The binder covers a largely hydrophobic stretch of a bacterial cytosol aminopeptidase domain-containing protein: two β-strands and the helices on either side of them. It is a 74-residue minibinder that pairs its own strands with the target's and rests a helix alongside. All structures and outcomes here are computed predictions, and none has been measured.

Target: MGKLKPDVHVTGIVPTAENLPDANAQRPGDIFYAKNGKSIMVDNTDAEGRLILTDGLHLAGQEKATHILDIATLTGACVRALGLSVAGIMGNAPKLVQAVIRSGQNQGELFWELPLPEEYKDLLKTPYADLNNIGGPVAGALTAGLFLQEFVPERTPWVHLDIAGPFIREKEWKYYEAGAIGFGLKTLVDLAERFNEYQLMETLIARSLS

Starting binder: HSSEDDRELAEFFDEFGGGQFIMAFDEDPPPSVEFILLSSNSDRIRVGEADPDEIDSREDFEEVFLETLEEVLQ

Structure prediction before any mutation:
């Protein structure tokens, strides 16, 4: 058991529920202004979770993060796509996506990669703001990821983890308690602790395959 | 990992919006862990940092991670 300390600087950002946009009279059609300068039409107030993430992603950029990961119980679409035992992962950085998947496998937490199709950004368009907070009735896990991507600092590696399915599983089966609800926790801790090992392993794998 | 530690994190996620959380990694500064509790207007309500000396003396980083997070949530 070697010494257990992080090998990277980690800043965890926790948005509070007490300050959700709902408290500011959020109604369908209201416009929310994010700190990165984008305006957002709030077409569905039940999807406010992605709104509180926007300024946290911006803060991560202000903290000069070299890599950003967000984790959220975000979409029912992800539950329908992957069920209750597998979380969705999306991002702009293939090496970071694979590091999370491998870390999760070692920790018994399964993530399956979903795409972020550029053409689906059109589903977030609205004439009233820079973005709609929802993208309509299809591809909801993907449009939620695309929405969050607009708040990620340019050229910063980022992944989005949608854990809605595993979160529901734990509540339905009382696997506790929440103790099991740390879905993603062991992966996050492992990534913080062994961050450089995953990057080194990726490099070695690429050489052996070539 | 104890079931008590997992339970505390899940209670946090339930209390603060169902598990919405951002991890920002930075390879340039010395390794450390800190947490920021963020209001909707981006004010930092609370900041907690792991003590570097405690990190070096402890055998379980997950425990230090959770203790640091709990300090922010109190």
């Amino acid at each position: 058991m070697g010494k257990l300390k992080p090998d990277v600087h980690v800043t965890g950002i926790v948005p509070t529920a007490e300050n959700l946009p709902d408290a500011n009279a959020q109604r369908p059609g209201d416009i929310f202004y994010a700190k990165n300068g984008k305006s957002i039409m709030v077409d569905n107030t039940d999807a406010e979770g992605r709104l509180i993430l926007t300024d946290g992603l911006h803060l991560a950029g202000q903290e000069k993060a070299t890599h950003i990961l967000d984790i959220a119980t975000l979409t029912g679409a992800c539950v329908r796509a992957l069920g209750l035992s597998v979380a969705g992962i999306m991002g702009n950085a293939p090496k970071l996506v694979q590091a999370v998947i491998r870390s999760g496998q070692n920790q018994g937490e399964l993530f399956w990669e979903l795409p972020l199709p550029e053409e689906y950004k059109d589903l977030l368009k609205t004439p009233y703001a820079d973005l709609n907070n929802i993208g309509g009735p299809v591809a909801g896990a993907l449009t939620a990821g695309l929405f969050l991507q607009e708040f990620v600092p340019e050229r910063t590696p980022w992944v989005h983890l949608d854990i809605a399915g595993p979160f529901i599983r734990e509540k339905e089966w009382k696997y506790y308690e929440a103790g099991a609800i740390g879905f993603g926790l062991k992966t996050l801790v492992d990534l913080a602790e062994r961050f450089n090992e995953y990057q080194l392993m990726e490099t070695l794998i690429a050489r052996s395959l070539s | 990992h104890s079931s008590e530690d997992d339970r505390e994190l899940a209670e946090f996620f339930d209390e603060f919006g169902g598990g919405q959380f951002i991890m920002a990694f930075d390879e340039d500064p010395p390794p450390s862990v800190e947490f920021i509790l963020l209001s909707s207007n981006s004010d930092r309500i609370r900041v907690g940092e792991a003590d570097p000396d405690e990190i070096d003396s402890r055998e379980d980083f997950e425990e230090v991670f959770l203790e640091t997070l709990e300090e922010v949530l109190q």

Each mutant is built on the incumbent, the best design so far, and compared with it.

## E34D and I36F

The first mutant, E34D with I36F, scores far below the starting design. Both changes sit on the binder's second strand. Glu34 hydrogen-bonds to the target's His9 and Thr11, whereas the shorter aspartate reaches only His9. Phe36 gives up isoleucine's contact with target Leu59. Backbone pairing survives, so side-chain fit may be the problem.

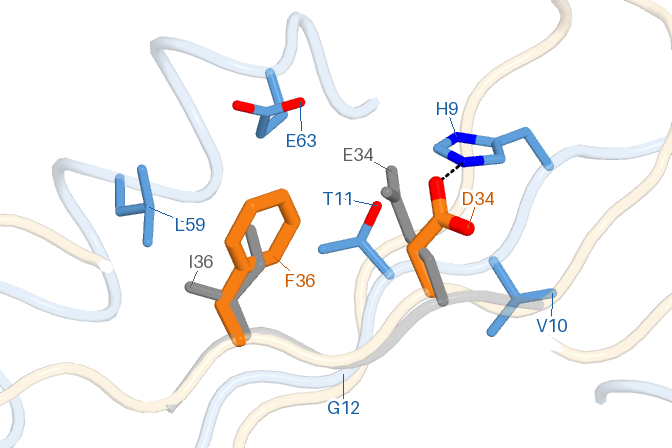
E34D and I36F near target His9, Thr11 and Leu59, with old side chains gray, new ones orange and target residues blue. Only one of the repeated predictions is pictured each time, with dashes for its possible hydrogen bonds; the text follows the consensus of the predictions, so the two can differ.

## R7E and E34H

Combining R7E with E34H scores far below the incumbent, and no reliable binding pose emerges. Binder Arg7 has no steady target contact, which makes the loss of Glu34's hydrogen bonds the more obvious suspect, though neither change is tested alone.

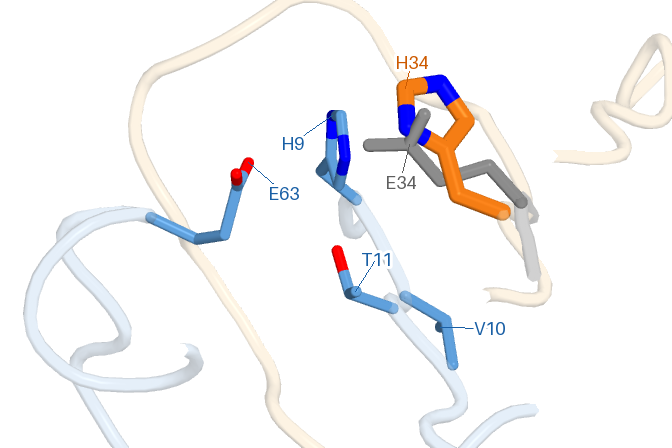
E34H beside target His9, Thr11 and Glu63.

## D6L and E27P

D6L plus E27P scores about level, so the incumbent stays. Leu6, in the binder's first helix, only grazes target Val189. In the loop after the first strand, Pro27 keeps glutamate's contact with target Phe195 and adds Val8, Thr66 and Met201. Meanwhile, the binder's third helix loses contact with target Leu185, perhaps cancelling any benefit.

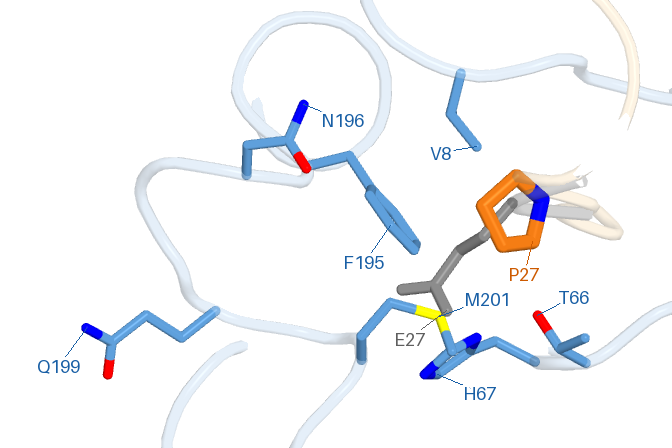
E27P near target Val8, Thr66, Phe195 and Met201.

## I22V and L38N

With I22V and L38N, the mutant scores far below the incumbent and cannot be placed with confidence. Binder Ile22 ordinarily nestles among target Ile13, Leu53, Gly56 and Leu57, while binder Leu38 covers Ile13 and Leu59. Shrinking one and making the other polar probably undermines this hydrophobic cluster.

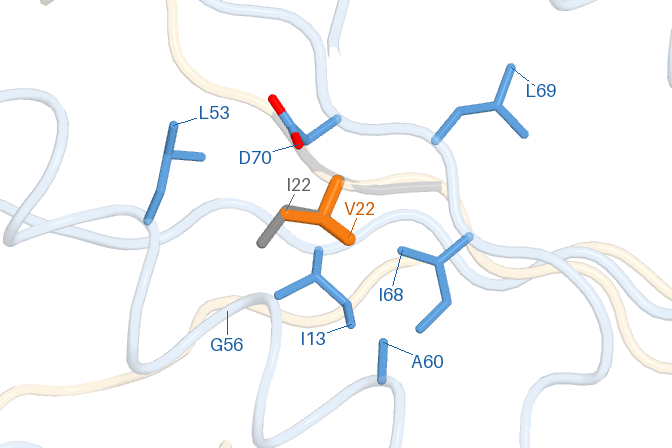
I22V among target Ile13, Leu53 and Gly56.

## S32L and I45T

S32L and I45T together score far below the incumbent, leaving the pose uncertain. Binder Ser32 starts the second strand and hydrogen-bonds to target His9, which a leucine side chain cannot do. Binder Ile45 hardly reaches target Thr16, but replacing it could affect the binder's own fold.

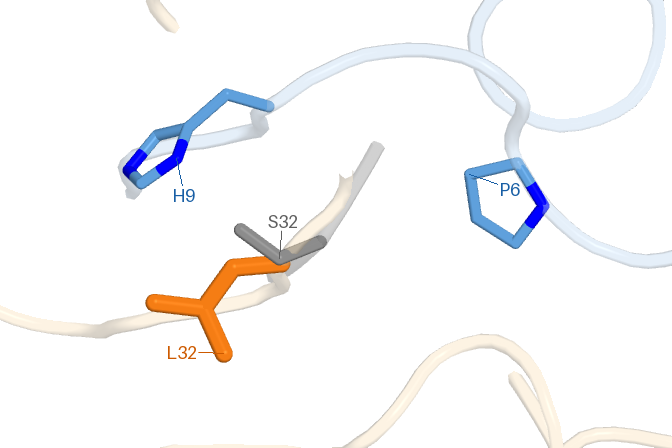
S32L beside target Pro6 and His9.

## L9Y, D14E and S32L

The trio L9Y, D14E and S32L also scores far below, with no dependable pose. Binder Leu9 and Asp14, in the first helix, have no steady target contacts to lose. Leu32 is common to this mutant and the previous one, suggesting that the position needs something small or polar.

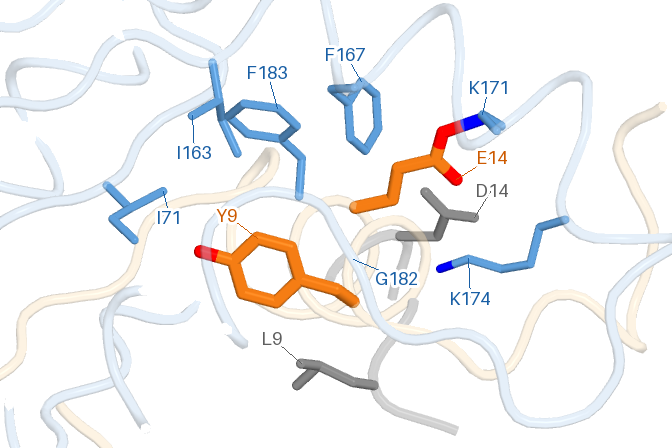
L9Y and D14E near target Ile71, Phe167, Lys171 and Lys174.

## L37Q, I55T and D60S

For L37Q, I55T and D60S, the result is roughly a tie, and none is kept. Binder Gln37 retains leucine's contact with target Thr16 but loses Val14, and Thr55 lets go of target Pro6. Binder position 60 has no steady contact either way. The lost packing appears dispensable, or is offset by new contacts from binder Ser2.

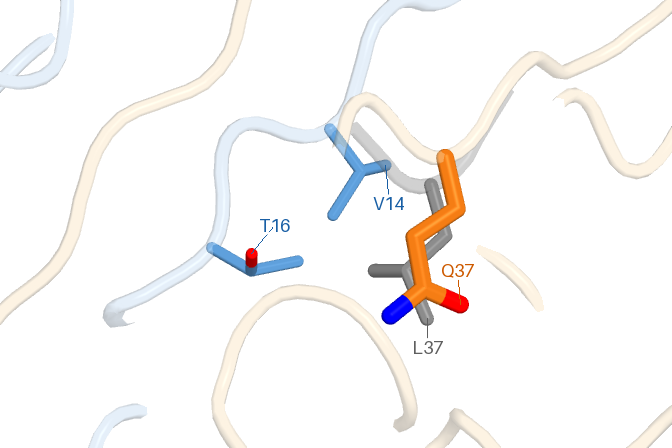
L37Q beside target Val14 and Thr16.

## E15W and E27I

E15W with E27I scores much the same as the incumbent, which stays. Binder Trp15, like the glutamate it replaces, finds no steady partner. Ile27 keeps target Phe195 and adds packing and a backbone hydrogen bond at Thr66. As with proline, extra contacts at this loop position bring no evident gain.

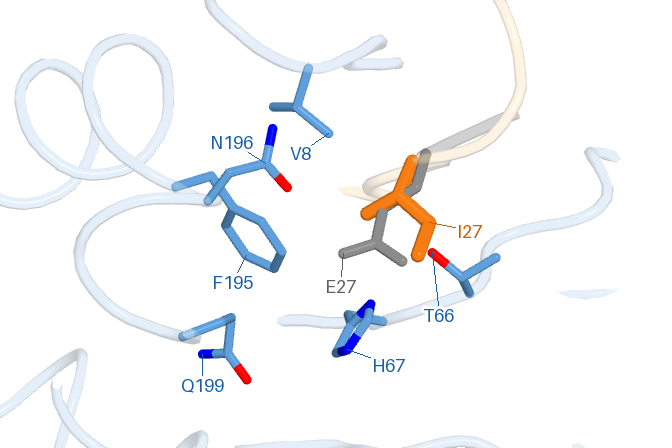
E27I near target Thr66 and Phe195.

## I36K and I55K

The lysine pair I36K and I55K scores below the incumbent. Binder Lys36 forms a salt bridge with target Glu63 but loses Leu59, and Lys55 loses target Pro6. The pose shifts, and binder Arg44's own bridge to Glu63 breaks, so the new charge pair may merely replace an existing one.

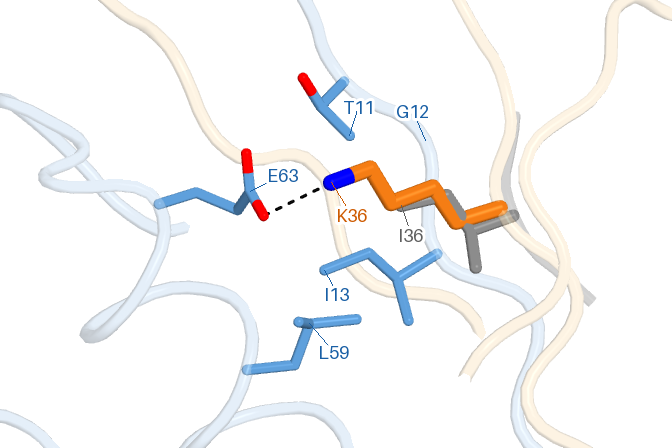
I36K near target Thr11, Leu59 and Glu63.

## P30N and R58L

P30N and R58L yield a mutant that scores below the incumbent. Binder Leu58 gains packing on target Val189 and Glu193. Asn30, however, loses proline's faint touch on target His9, and the neighboring binder prolines lose contacts with Asp7, Val8 and His9. Pro30 may be holding that loop in shape.

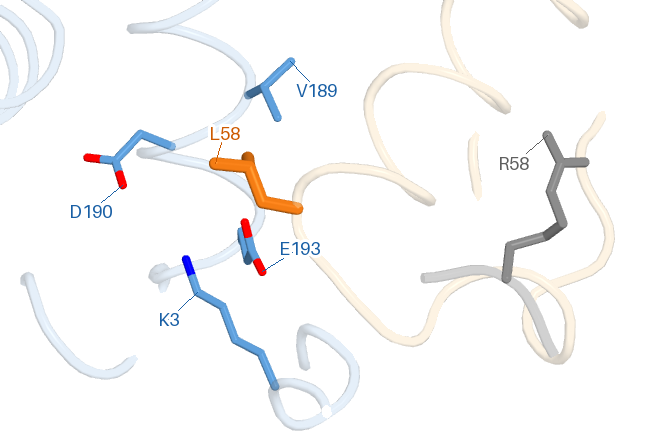
R58L near target Val189 and Glu193, with the old binder laid onto the new pose.

## L9I and E34K

Pairing L9I with E34K scores above the incumbent, and both changes carry forward. Binder position 9 still has no steady contact. Glu34 sits uncomfortably near the target's negative Glu63, and lysine turns that repulsion into a salt bridge while preserving strand pairing and packing on Thr11. Glutamate's side-chain hydrogen bonds disappear, so they are evidently not essential. Lysine plausibly offers a reach and positive charge that aspartate and histidine cannot match.

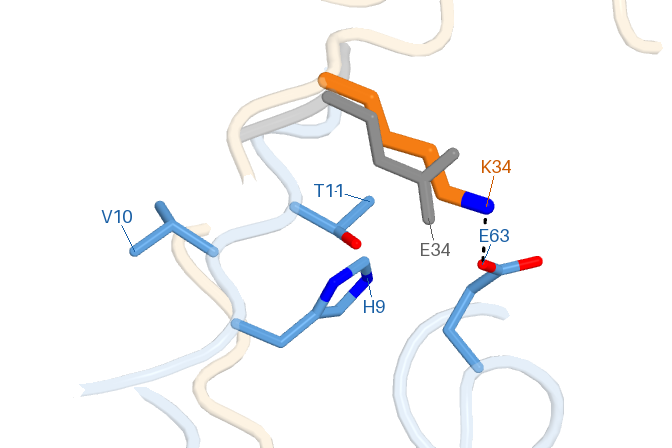
E34K beside target Thr11 and Glu63.

## A24Q and S40A

A24Q with S40A scores below the new incumbent. Binder Ala24, on the first strand, packs on target Ala60 and pairs with Thr11's backbone. Glutamine pairs with His9 instead, and binder Phe25 loses its pairing with target Thr66, suggesting that the extra bulk displaces the strand. Ala40 trades a hydrogen bond to target Asn19 for packing on Leu20.

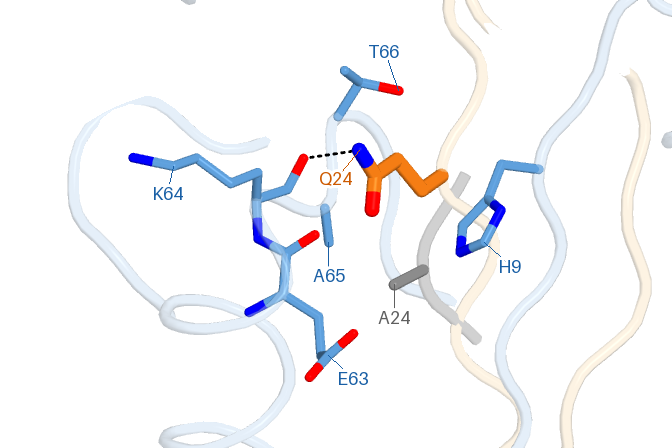
A24Q near target His9 and Ala65, with the old binder laid onto the new pose.

## D6Y and F16L

Next, D6Y and F16L score above the incumbent and are adopted. In the binder's first helix, Asp6 touches target Gly179, whereas tyrosine lies against Leu185 and Lys186. Binder Ile9 now reaches Leu185 too. Leu16 only brushes target Thr16, where phenylalanine packed. The aromatic ring at position 6 may cover the target helix better than the earlier leucine did, though its effect is not isolated.

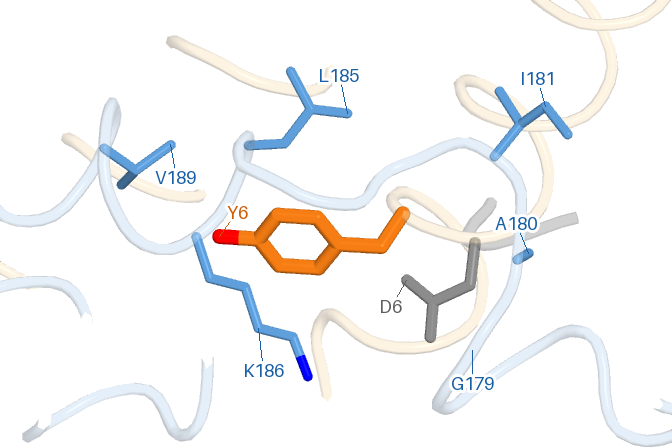
D6Y near target Gly179, Leu185 and Lys186.

## A24E and L66I

The mutant carrying A24E and L66I scores far below the incumbent. Binder Glu24 keeps its backbone pairing but presses against target Thr11, Ala60 and Ala65, bringing a negative charge near Glu63. Crowding and repulsion are both plausible. Binder position 66 has no steady contact before or after.

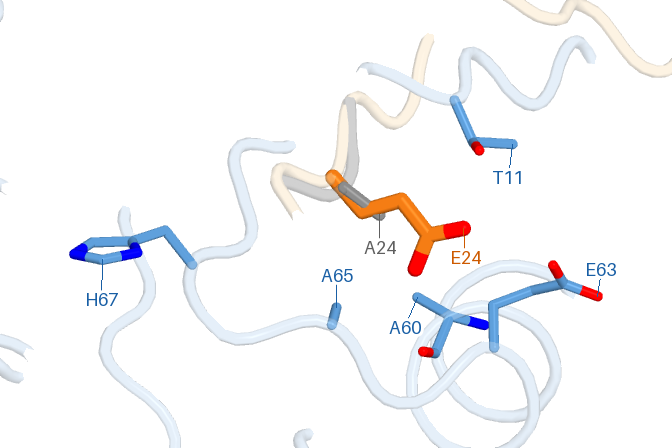
A24E among target Thr11, Ala60, Glu63 and Ala65.

## F21L and P52A

F21L and P52A score above the incumbent, so this mutant takes over. On the binder's first strand, Leu21 keeps target Gly12, Ile71 and Leu188 while shedding phenylalanine's contacts with Ile13, Val14 and Leu185. Binder position 52 stays clear of the target. These contacts do not explain the gain, although removing a helix proline could help the binder fold.

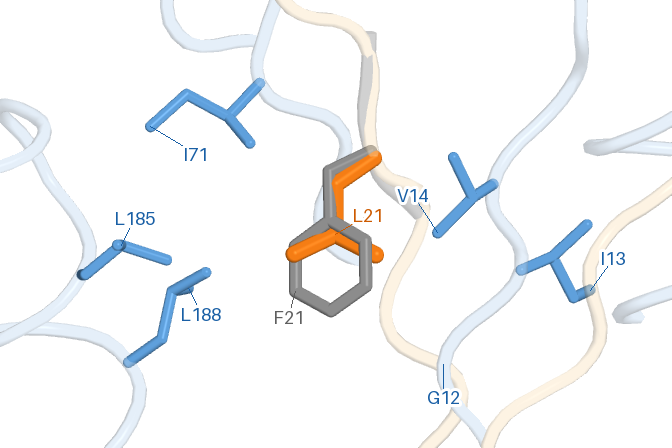
F21L among target Gly12, Ile71 and Leu188.

## G18A, P29R and D56R

Together, G18A, P29R and D56R score above the incumbent, and all are kept. Binder Arg29 packs on target His9, where proline had no steady contact, while Ala18 and Arg56 only skim the target. Elsewhere, binder Asp14 exchanges a salt bridge with target Lys171 for packing on Tyr176 and hydrogen bonds to the backbone of Glu177 and Ala178. No single change can take the credit.

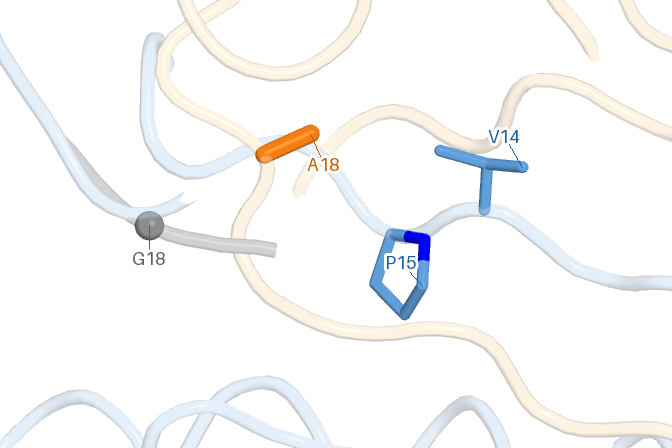
G18A near target Val14 and Pro15, with the old binder laid onto the new pose.

## I22T and F35V

With I22T and F35V, the design scores below the incumbent. Binder Thr22 still touches target Gly56 but loses isoleucine's packing on Pro15, Leu53 and Leu57. Val35 scarcely reaches target Gly12, which phenylalanine covers. Both smaller side chains probably leave gaps, consistent with the earlier valine at position 22.

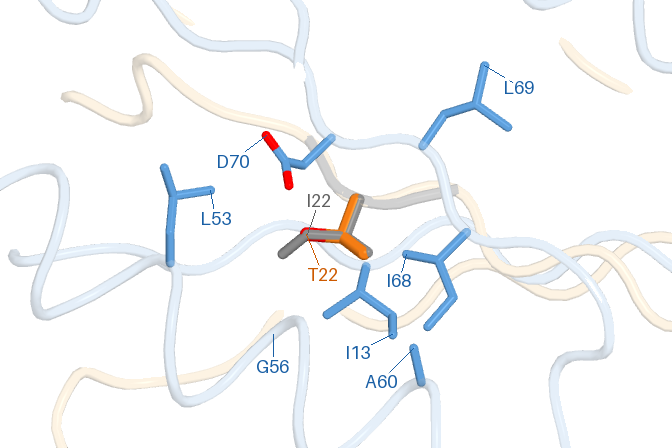
I22T among target Ile13, Leu53 and Gly56.

## D14E, A24V and F61M

D14E, A24V and F61M score far below the incumbent. Binder Glu14 loses aspartate's hydrogen bonds and sits near the like-charged target Glu177. Val24 adds bulk against target Thr11 and Ala65, and Met61 gives up phenylalanine's contacts with target Pro6 and Ala192. Any could contribute, but every larger residue tried at position 24 accompanies a drop, hinting at a tight space.

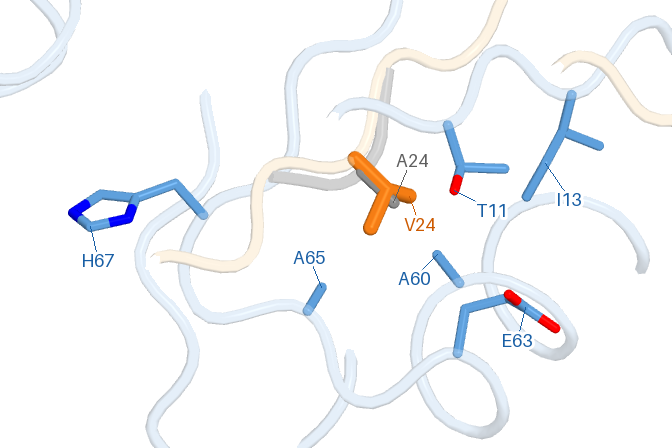
A24V among target Thr11, Ala60 and Ala65.

## What the target wants

The best design is the mutant that introduced G18A, P29R and D56R, and it inherits L9I, E34K, D6Y, F16L, F21L and P52A. It scores far above the start, with a confidently predicted interface.

Final binder: HSSEDYREIAEFFDELGAGQLIMAFDEDRPPSVKFILLSSNSDRIRVGEADADEIRSREDFEEVFLETLEEVLQ

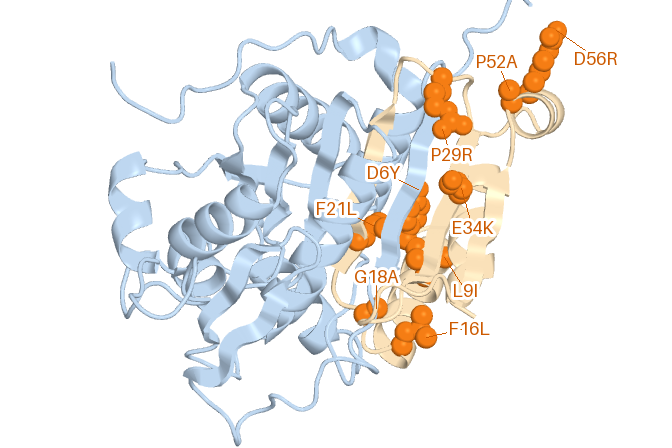
The final complex, with the target pale blue, the binder pale orange and side chains that differ from the start as orange spheres.

The predictions favor two binder strands, around positions 21–26 and 32–38, paired with the target's backbone. Along them, they favor hydrophobic Leu21, Ile22, Phe25, Phe35, Ile36 and Leu38, small Ala24 and Ser32, and a lysine at 34 facing target Glu63. From the binder's helices, Tyr6 and Phe61 cover the target's Leu185–Glu193 stretch, while Asp14 grips the adjacent loop. Binder position 27 seems tolerant.

Because changes always came in groups, these preferences are inferences. The predictions argue against enlarging binder positions 24 or 32, shrinking 22, lengthening Asp14, putting phenylalanine or lysine at 36, and placing negative charge beside target Glu63.